Student: The target is a bacterial YCII-related domain-containing protein, with this sequence: MKQYLLSVHDVEGAPTPSDEETQIMFRETGRIIDDMRAAGAWVFAGGLTSPDSATVVRVENGATSMSDGPFAETKEHIAGFWVIKCADLDAALAWAERCAAACGPVEVRPFDDLSQA

The starting design is a 74-residue minibinder: GPKKRKSAPELLGIFGSQIALVDEAHSPDASPERRQELRDEIAAEKERLLAAVEDSQRPAVEEMFSVVFRLFDQ

The predicted pose of the binder on its target:
């Protein structure tokens, strides 16, 4: 089994979902979580705060600096994620399609396989 | 206090945080007492959020926590 990060992004300027659309999103996400758990694909998930709450910490020659805002200056920021386990990328993409239909665009990133270290 | 509209990303973040509590409760290491504490924490967050959001957002918050409790109780 391999692990994949499925990340959902908040896009500046994208249409804001209605309250009804948001309600449907939670219902559909719940069904997806049910199916992931039943298939043994669920590892964990999390939500993130706004990029306005981010802090970047840097250390150069023993000197620490801290700056407000996200690492990358972009209009697209991670808002939440799932970590899943499944046989291969095709299986992960099938899960991601369902997630994207419920929550908007989803990026799929495989985890490095470090198990032999 | 005054009710404020929460954005969909804010609600998704809260949802993710509640799902993390469900995962902790399902851990083999979680005691029955810890599971009850986590359930009480989820219930308290539901009430806090319902008191804080605009009335039009209450059905979406209810759906969020309906999903969380269903997953918790599995």
């Amino acid at each position: 089994m391999k692990q994949y990060l499925l990340s959902v992004h908040d896009v500046e300027g994208a249409p804001t979902p209605s309250d009804e659309e948001t309600q449907i999103m939670f219902r559909e996400t719940g069904r997806i979580i049910d199916d992931m758990r039943a298939a043994g694909a669920w590892v964990f998930a999390g939500g993130l705060t706004s990029p306005d709450s981010a802090t970047v910490v840097r250390v150069e020659n023993g000197a620490t600096s801290m700056s407000d805002g996200p690492f990358a200056e972009t209009k697209e920021h991670i808002a939440g994620f799932w970590v899943i386990k499944c046989a291969d990328l095709d299986a992960a993409l099938a899960w991601a399609e369902r997630c994207a239909a419920a929550c908007g665009p989803v990026e799929v990133r495989p985890f490095d396989d470090l198990s032999q270290a | 206090g005054p009710k404020k509209r929460k954005s969909a990303p804010e609600l998704l973040g809260i949802f993710g945080s509640q799902i993390a509590l469900v995962d902790e409760a399902h851990s083999p290491d979680a005691s029955p007492e810890r599971r009850q504490e986590l359930r009480d924490e989820i219930a308290a967050e539901k009430e806090r959020l319902l008191a804080a959001v605009e009335d039009s957002q209450r059905p979406a918050v209810e759906e969020m926590f309906s999903v969380v409790f269903r997953l918790f109780d599995q």

How does it sit on the target?

Tutor: Mainly through helices 1 and 3. On helix 1, binder L11, L12, F15 and I19 lie against target M25, F26, T29, I33 and W42. From helix 3, binder M64 and L71 reach the same patch, while binder E63 and R70 form salt bridges with target R27 and D34. All structures and binding outcomes here are computed, not measured. Each variant is built on the incumbent, the best design so far, and compared with it.

Student: What happens with P to M at position 9 and E to R at position 41?

Tutor: The variant is predicted to bind better and becomes the incumbent. On helix 1, methionine rests against target D10 as proline does. Binder L12 gains contact with target V8 and C103, though binder H26 loses its hydrogen bond to target R37. Binder position 41, on helix 2, has no lasting target contact either way. The added packing may explain the gain, but neither change is isolated.

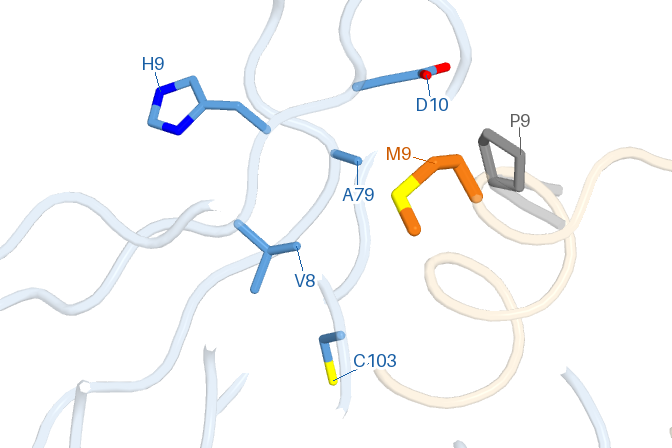
P to M at position 9, with the old side chain gray, the new one orange, and target residues including V8, D10 and C103 blue. Dashes in these pictures mark polar contacts in a single prediction; the text counts only contacts that most of the models share.

Student: And F to Y at position 15, with D to N at position 73?

Tutor: Predicted binding is about the same, so the incumbent stays. Tyrosine still lies against target F26 and T29, and adds hydrogen bonds to T29 and the backbone of target F26 and G30, but loses target I33. Burying a hydroxyl may cost about what those bonds repay. Binder position 73 stays out of steady contact.

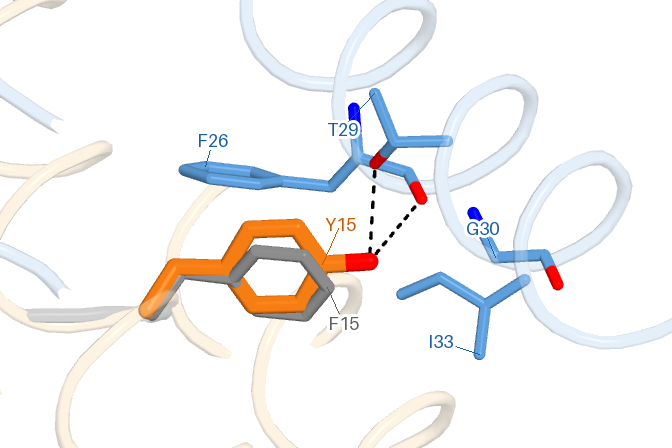
F to Y at position 15, beside target F26, T29, G30 and I33.

Student: What about L to H at position 11 and L to A at position 71?

Tutor: That pair is predicted to bind far worse and is dropped. Histidine still meets target F26, but is more polar than leucine. Alanine loses target I33, although its backbone hydrogen-bonds to target R37. Both changes plausibly weaken hydrophobic packing.

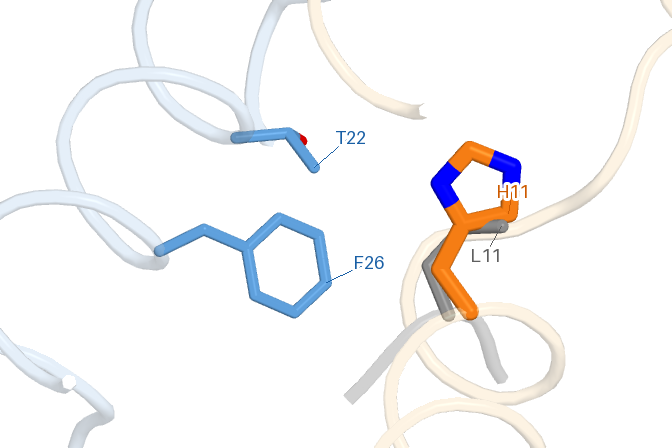
L to H at position 11, near target T22 and F26.

Student: G to A at position 13, together with F to Y at position 15?

Tutor: The prediction is essentially unchanged, and neither is kept. Alanine settles against target G47 and L48, which glycine only grazes, and tyrosine makes the same hydrogen bonds as before. Binder L12 loses target V8 and C103, perhaps cancelling any benefit.

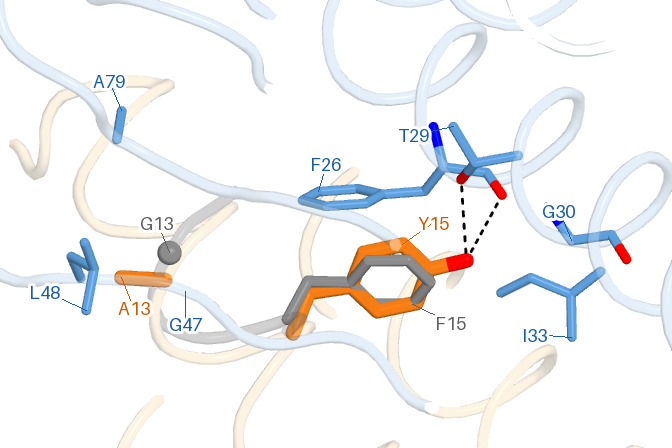
G to A at position 13 and F to Y at position 15, with target F26, T29, G47 and L48.

Student: How about R to Q at position 5 and F to Q at position 15?

Tutor: Worse binding is predicted, so the incumbent holds. In the binder's opening loop, the salt bridge to target D19 becomes a hydrogen bond. Binder Q15 keeps target F26 but loses T29 and I33, suggesting that a slim polar chain covers this patch less well than a ring.

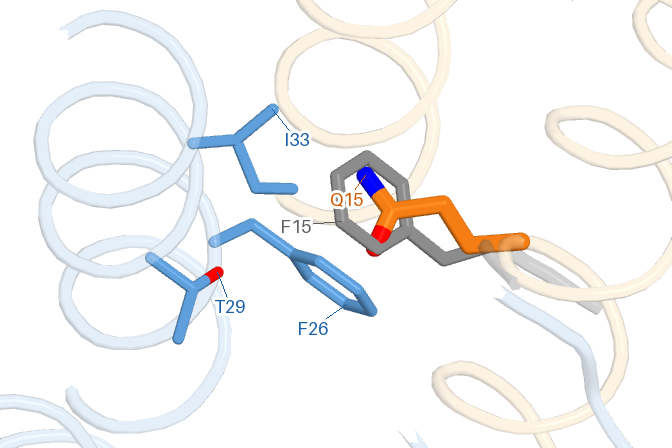
F to Q at position 15, facing target F26, T29 and I33.

Student: On helix 3, M to V at position 64 and R to N at position 70?

Tutor: This variant is predicted to bind worse and is set aside. Valine still touches target F26, but the short, neutral asparagine cannot keep the salt bridge to target D34. Binder A60 also loses target T22 and Q23, so the helix may sit less snugly.

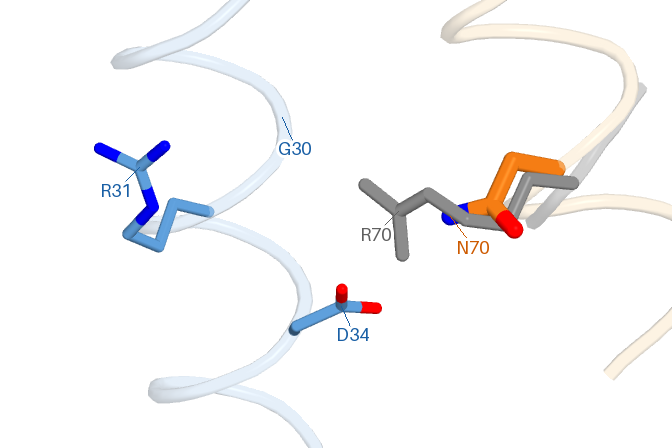
R to N at position 70, near target G30, R31 and D34.

Student: What of R to M at position 5 and F to R at position 15?

Tutor: Far worse, by the prediction, and both are discarded. Methionine gives up the salt bridge to target D19. Binder R15 hydrogen-bonds to target T29 and the F26 backbone and touches target I33, but lacks the ring's packing against the first two. A charge in this largely nonpolar spot is probably costly.

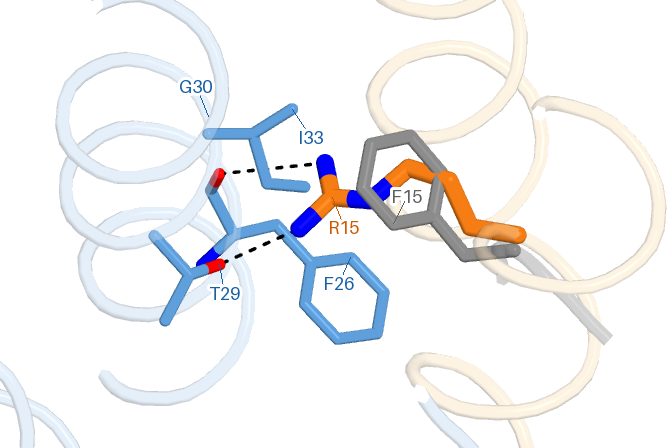
F to R at position 15, with the old binder overlaid on the new pose, beside target F26, T29 and I33.

Student: L to F at position 12, with I to V at position 19?

Tutor: It is predicted to bind about as well as the incumbent, which stays. Phenylalanine keeps target V8, M25 and C103 and adds W82, while the shorter valine keeps target W42 but loses I33. Gain and loss may offset each other.

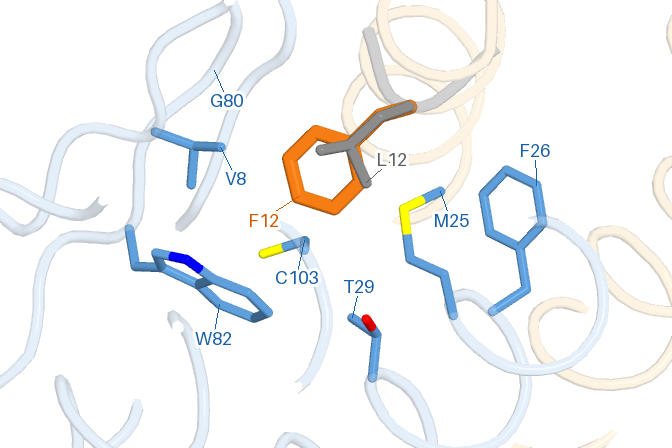
L to F at position 12, among target V8, M25, W82 and C103.

Student: And F to Y at position 15 with G to L at position 16?

Tutor: This pair is predicted to bind better, and both changes enter the incumbent. Glycine only brushes target A45, G46 and G47, whereas leucine reaches target strand residues G80 and W82. Tyrosine forms its familiar hydrogen bonds. Since the earlier tyrosine variants come out level, leucine filling unused space is the likelier cause, though it is not tested alone.

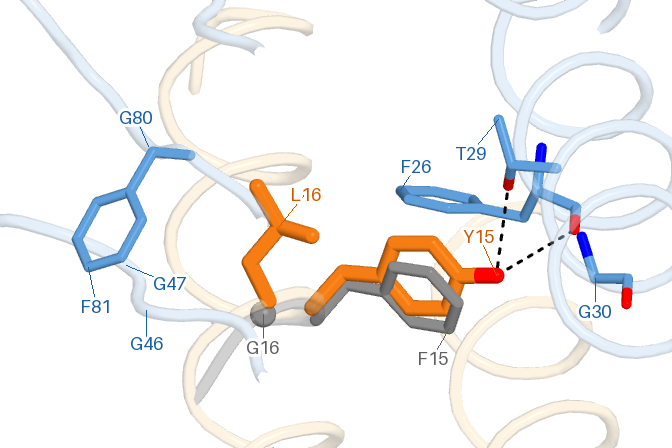
F to Y at position 15 and G to L at position 16, with target F26, T29, G46 and G80.

Student: What about L to H at position 16 and E to D at position 63?

Tutor: Predicted binding is far worse, so neither stays. Histidine keeps target G80 and W82 and adds G46. Aspartate keeps the salt bridge to target R27 and hydrogen-bonds to target Q23, but no longer packs against the arginine. The contacts hardly explain so large a drop; burying a polar ring may contribute.

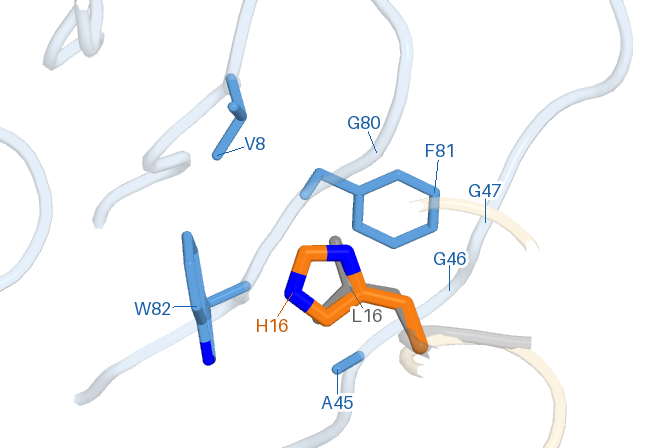
L to H at position 16, near target G46, G80 and W82.

Student: M to R at position 9, plus L to F at position 16?

Tutor: The variant is expected to bind worse and is not kept. Arginine gains a salt bridge to target D10. Phenylalanine keeps target W82 but trades G80 for A45 and G46. Binder L11 and L12 lose some packing and binder S17 loses its hydrogen bond to the target G47 backbone, hinting that the bulkier ring displaces helix 1.

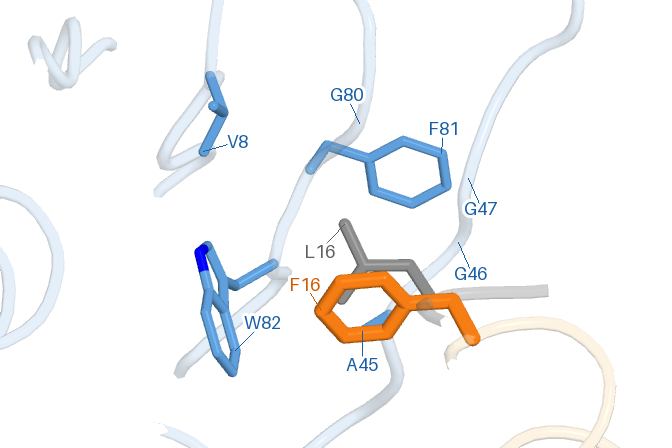
L to F at position 16, near target A45, G46, G80 and W82.

Student: S to T at position 17 and D to Y at position 23?

Tutor: Together they are predicted to bind worse, leaving the incumbent in place. Threonine preserves the bond to the target G47 backbone. Tyrosine lies along target W42, V43 and F44, but sacrifices aspartate's salt bridge to target R37 and its hydrogen bonds to target W42 and the A45 backbone. Packing seems a poor substitute for that network.

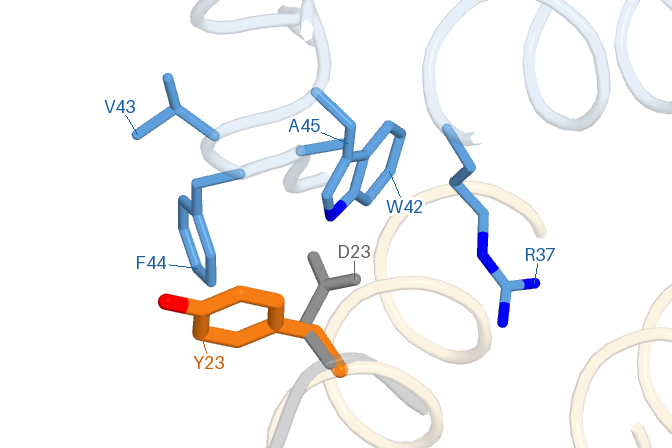
D to Y at position 23, beside target R37, W42, F44 and A45.

Student: How about G to L at position 13 and E to W at position 63?

Tutor: The computed binding is far worse, and both are dropped. Leucine presses against target G47 and A79, while binder L12 loses target V8 and M25. Tryptophan touches target F26 and R27 but cannot form glutamate's salt bridge. Crowding and the lost charge pair could both matter.

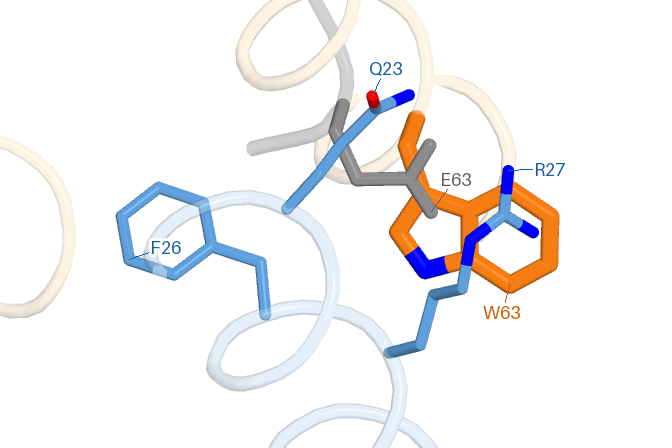
E to W at position 63, with target Q23, F26 and R27.

Student: M to R at position 9, with A to V at position 60?

Tutor: There is little predicted difference, so the incumbent remains. Arginine keeps target D10, here without a salt bridge, and loses target H9. Valine adds target D19 to alanine's contacts with target T22 and Q23. Losses at binder L11, L12 and S56 may balance that addition.

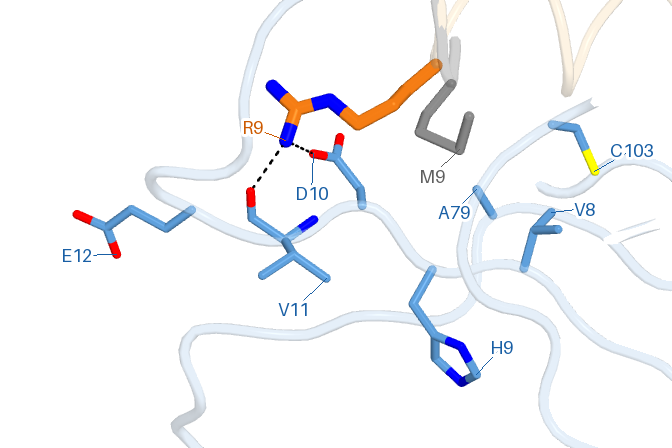
M to R at position 9, near target H9, D10 and A79.

Student: And G to A at position 13 with L to R at position 71?

Tutor: That variant is predicted to bind worse and is set aside. Alanine meets target G47. Arginine forms a salt bridge with target D34 and a hydrogen bond to the target G30 backbone, but leaves target I33, as does binder I19. The new polar contacts apparently fail to repay the lost hydrophobic cover.

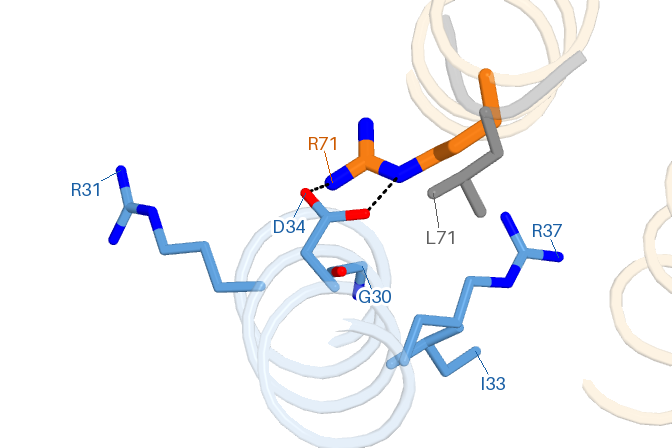
L to R at position 71, beside target G30, I33 and D34.

Student: What about L to S at position 12 and L to Y at position 71?

Tutor: Far worse binding is predicted, and neither carries forward. The small, polar serine gives up leucine's packing against target V8, M25 and C103. Tyrosine trades target I33 for packing and a hydrogen bond with target R37. Each helix probably loses a hydrophobic anchor.

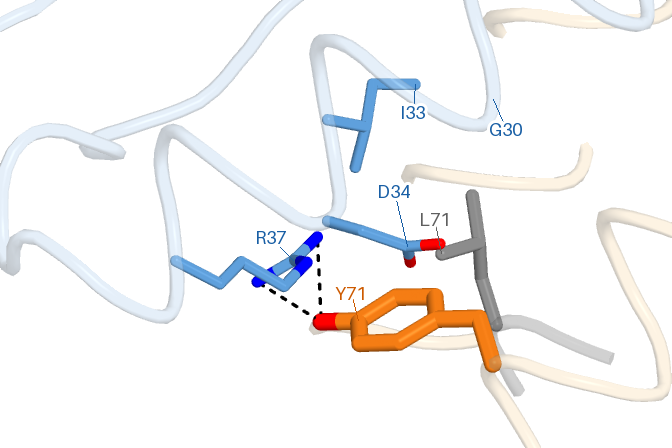
L to Y at position 71, near target I33 and R37.

Student: D to I at position 23, with H to E at position 26?

Tutor: It is predicted to bind worse, so the incumbent stands. Isoleucine lies against target W42, F44 and A45 but makes none of aspartate's polar bonds. Glutamate forms a salt bridge with target R37, which histidine scarcely reaches, yet relocating that bridge does not appear sufficient.

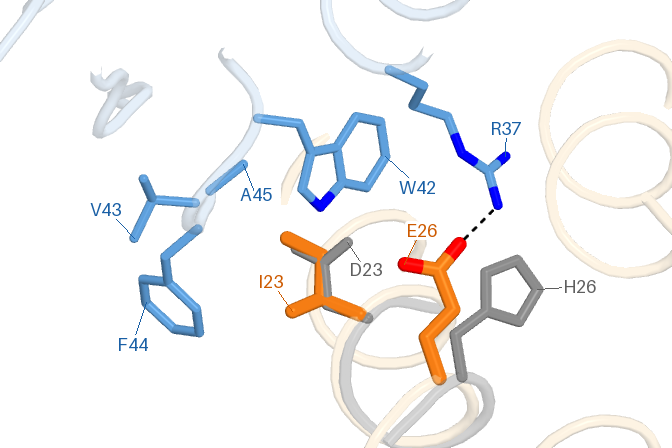
D to I at position 23 and H to E at position 26, with target R37, W42 and A45.

Student: And A to E at position 8 with L to Y at position 71?

Tutor: The prediction is for worse binding, and neither is kept. On helix 1, glutamate retains target P17 and adds M25 and T22, hydrogen-bonding to the latter. Tyrosine again exchanges target I33 for R37, and binder I19 also loses target I33, which may outweigh the additions.

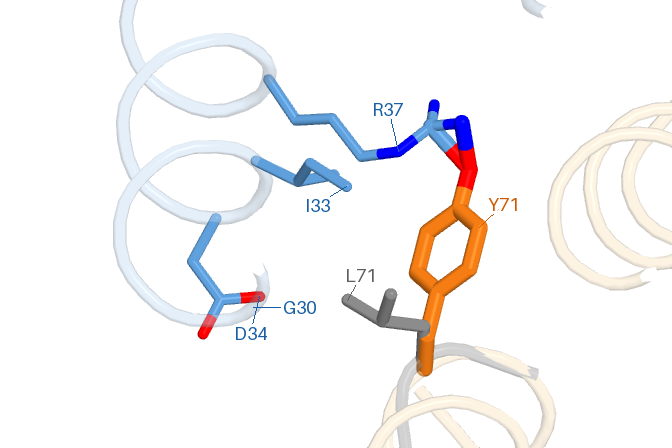
L to Y at position 71, with target G30, I33, D34 and R37.

Student: Which design is best overall?

Tutor: The one carrying P to M at position 9, F to Y at position 15, G to L at position 16 and E to R at position 41. It is predicted to bind far better than the start, with a confidently modelled interface.

Its sequence is: GPKKRKSAMELLGIYLSQIALVDEAHSPDASPERRQELRDRIAAEKERLLAAVEDSQRPAVEEMFSVVFRLFDQ

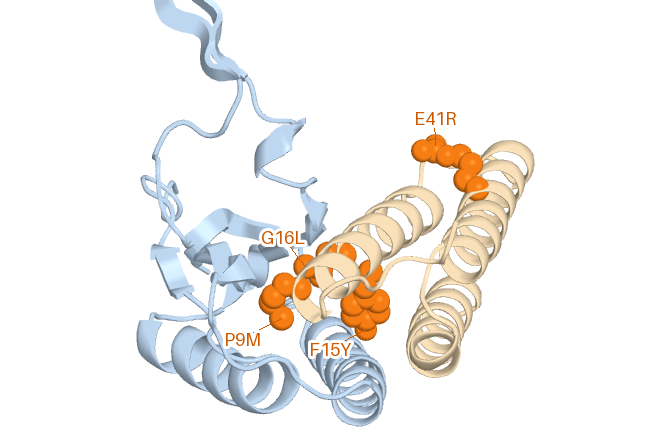
The final complex, with the target pale blue, the binder pale orange and side chains that differ from the start as orange spheres.

Student: So what does this target want from a binder?

Tutor: The predictions favor a hydrophobic center with polar bonds around it, though paired changes leave individual contributions uncertain. On helix 1, that means leucine at position 11 against target F26, leucine or phenylalanine at 12 against target V8, M25 and C103, an aromatic ring at 15, and leucine at 16 against target G80 and W82. Methionine at binder position 9 also suits. On helix 3, they favor leucine at 71 covering target I33.

Around that center, they favor keeping binder D23 bonded to target R37, W42 and A45, and binder R5, E63 and R70 paired with target D19, R27 and D34 respectively. They disfavor strongly polar or charged side chains in the center, leucine's bulk at binder position 13, rings at 16, and nonpolar packing in place of the network at 23. An added hydrogen bond or salt bridge tends not to improve predicted binding when it costs hydrophobic contact.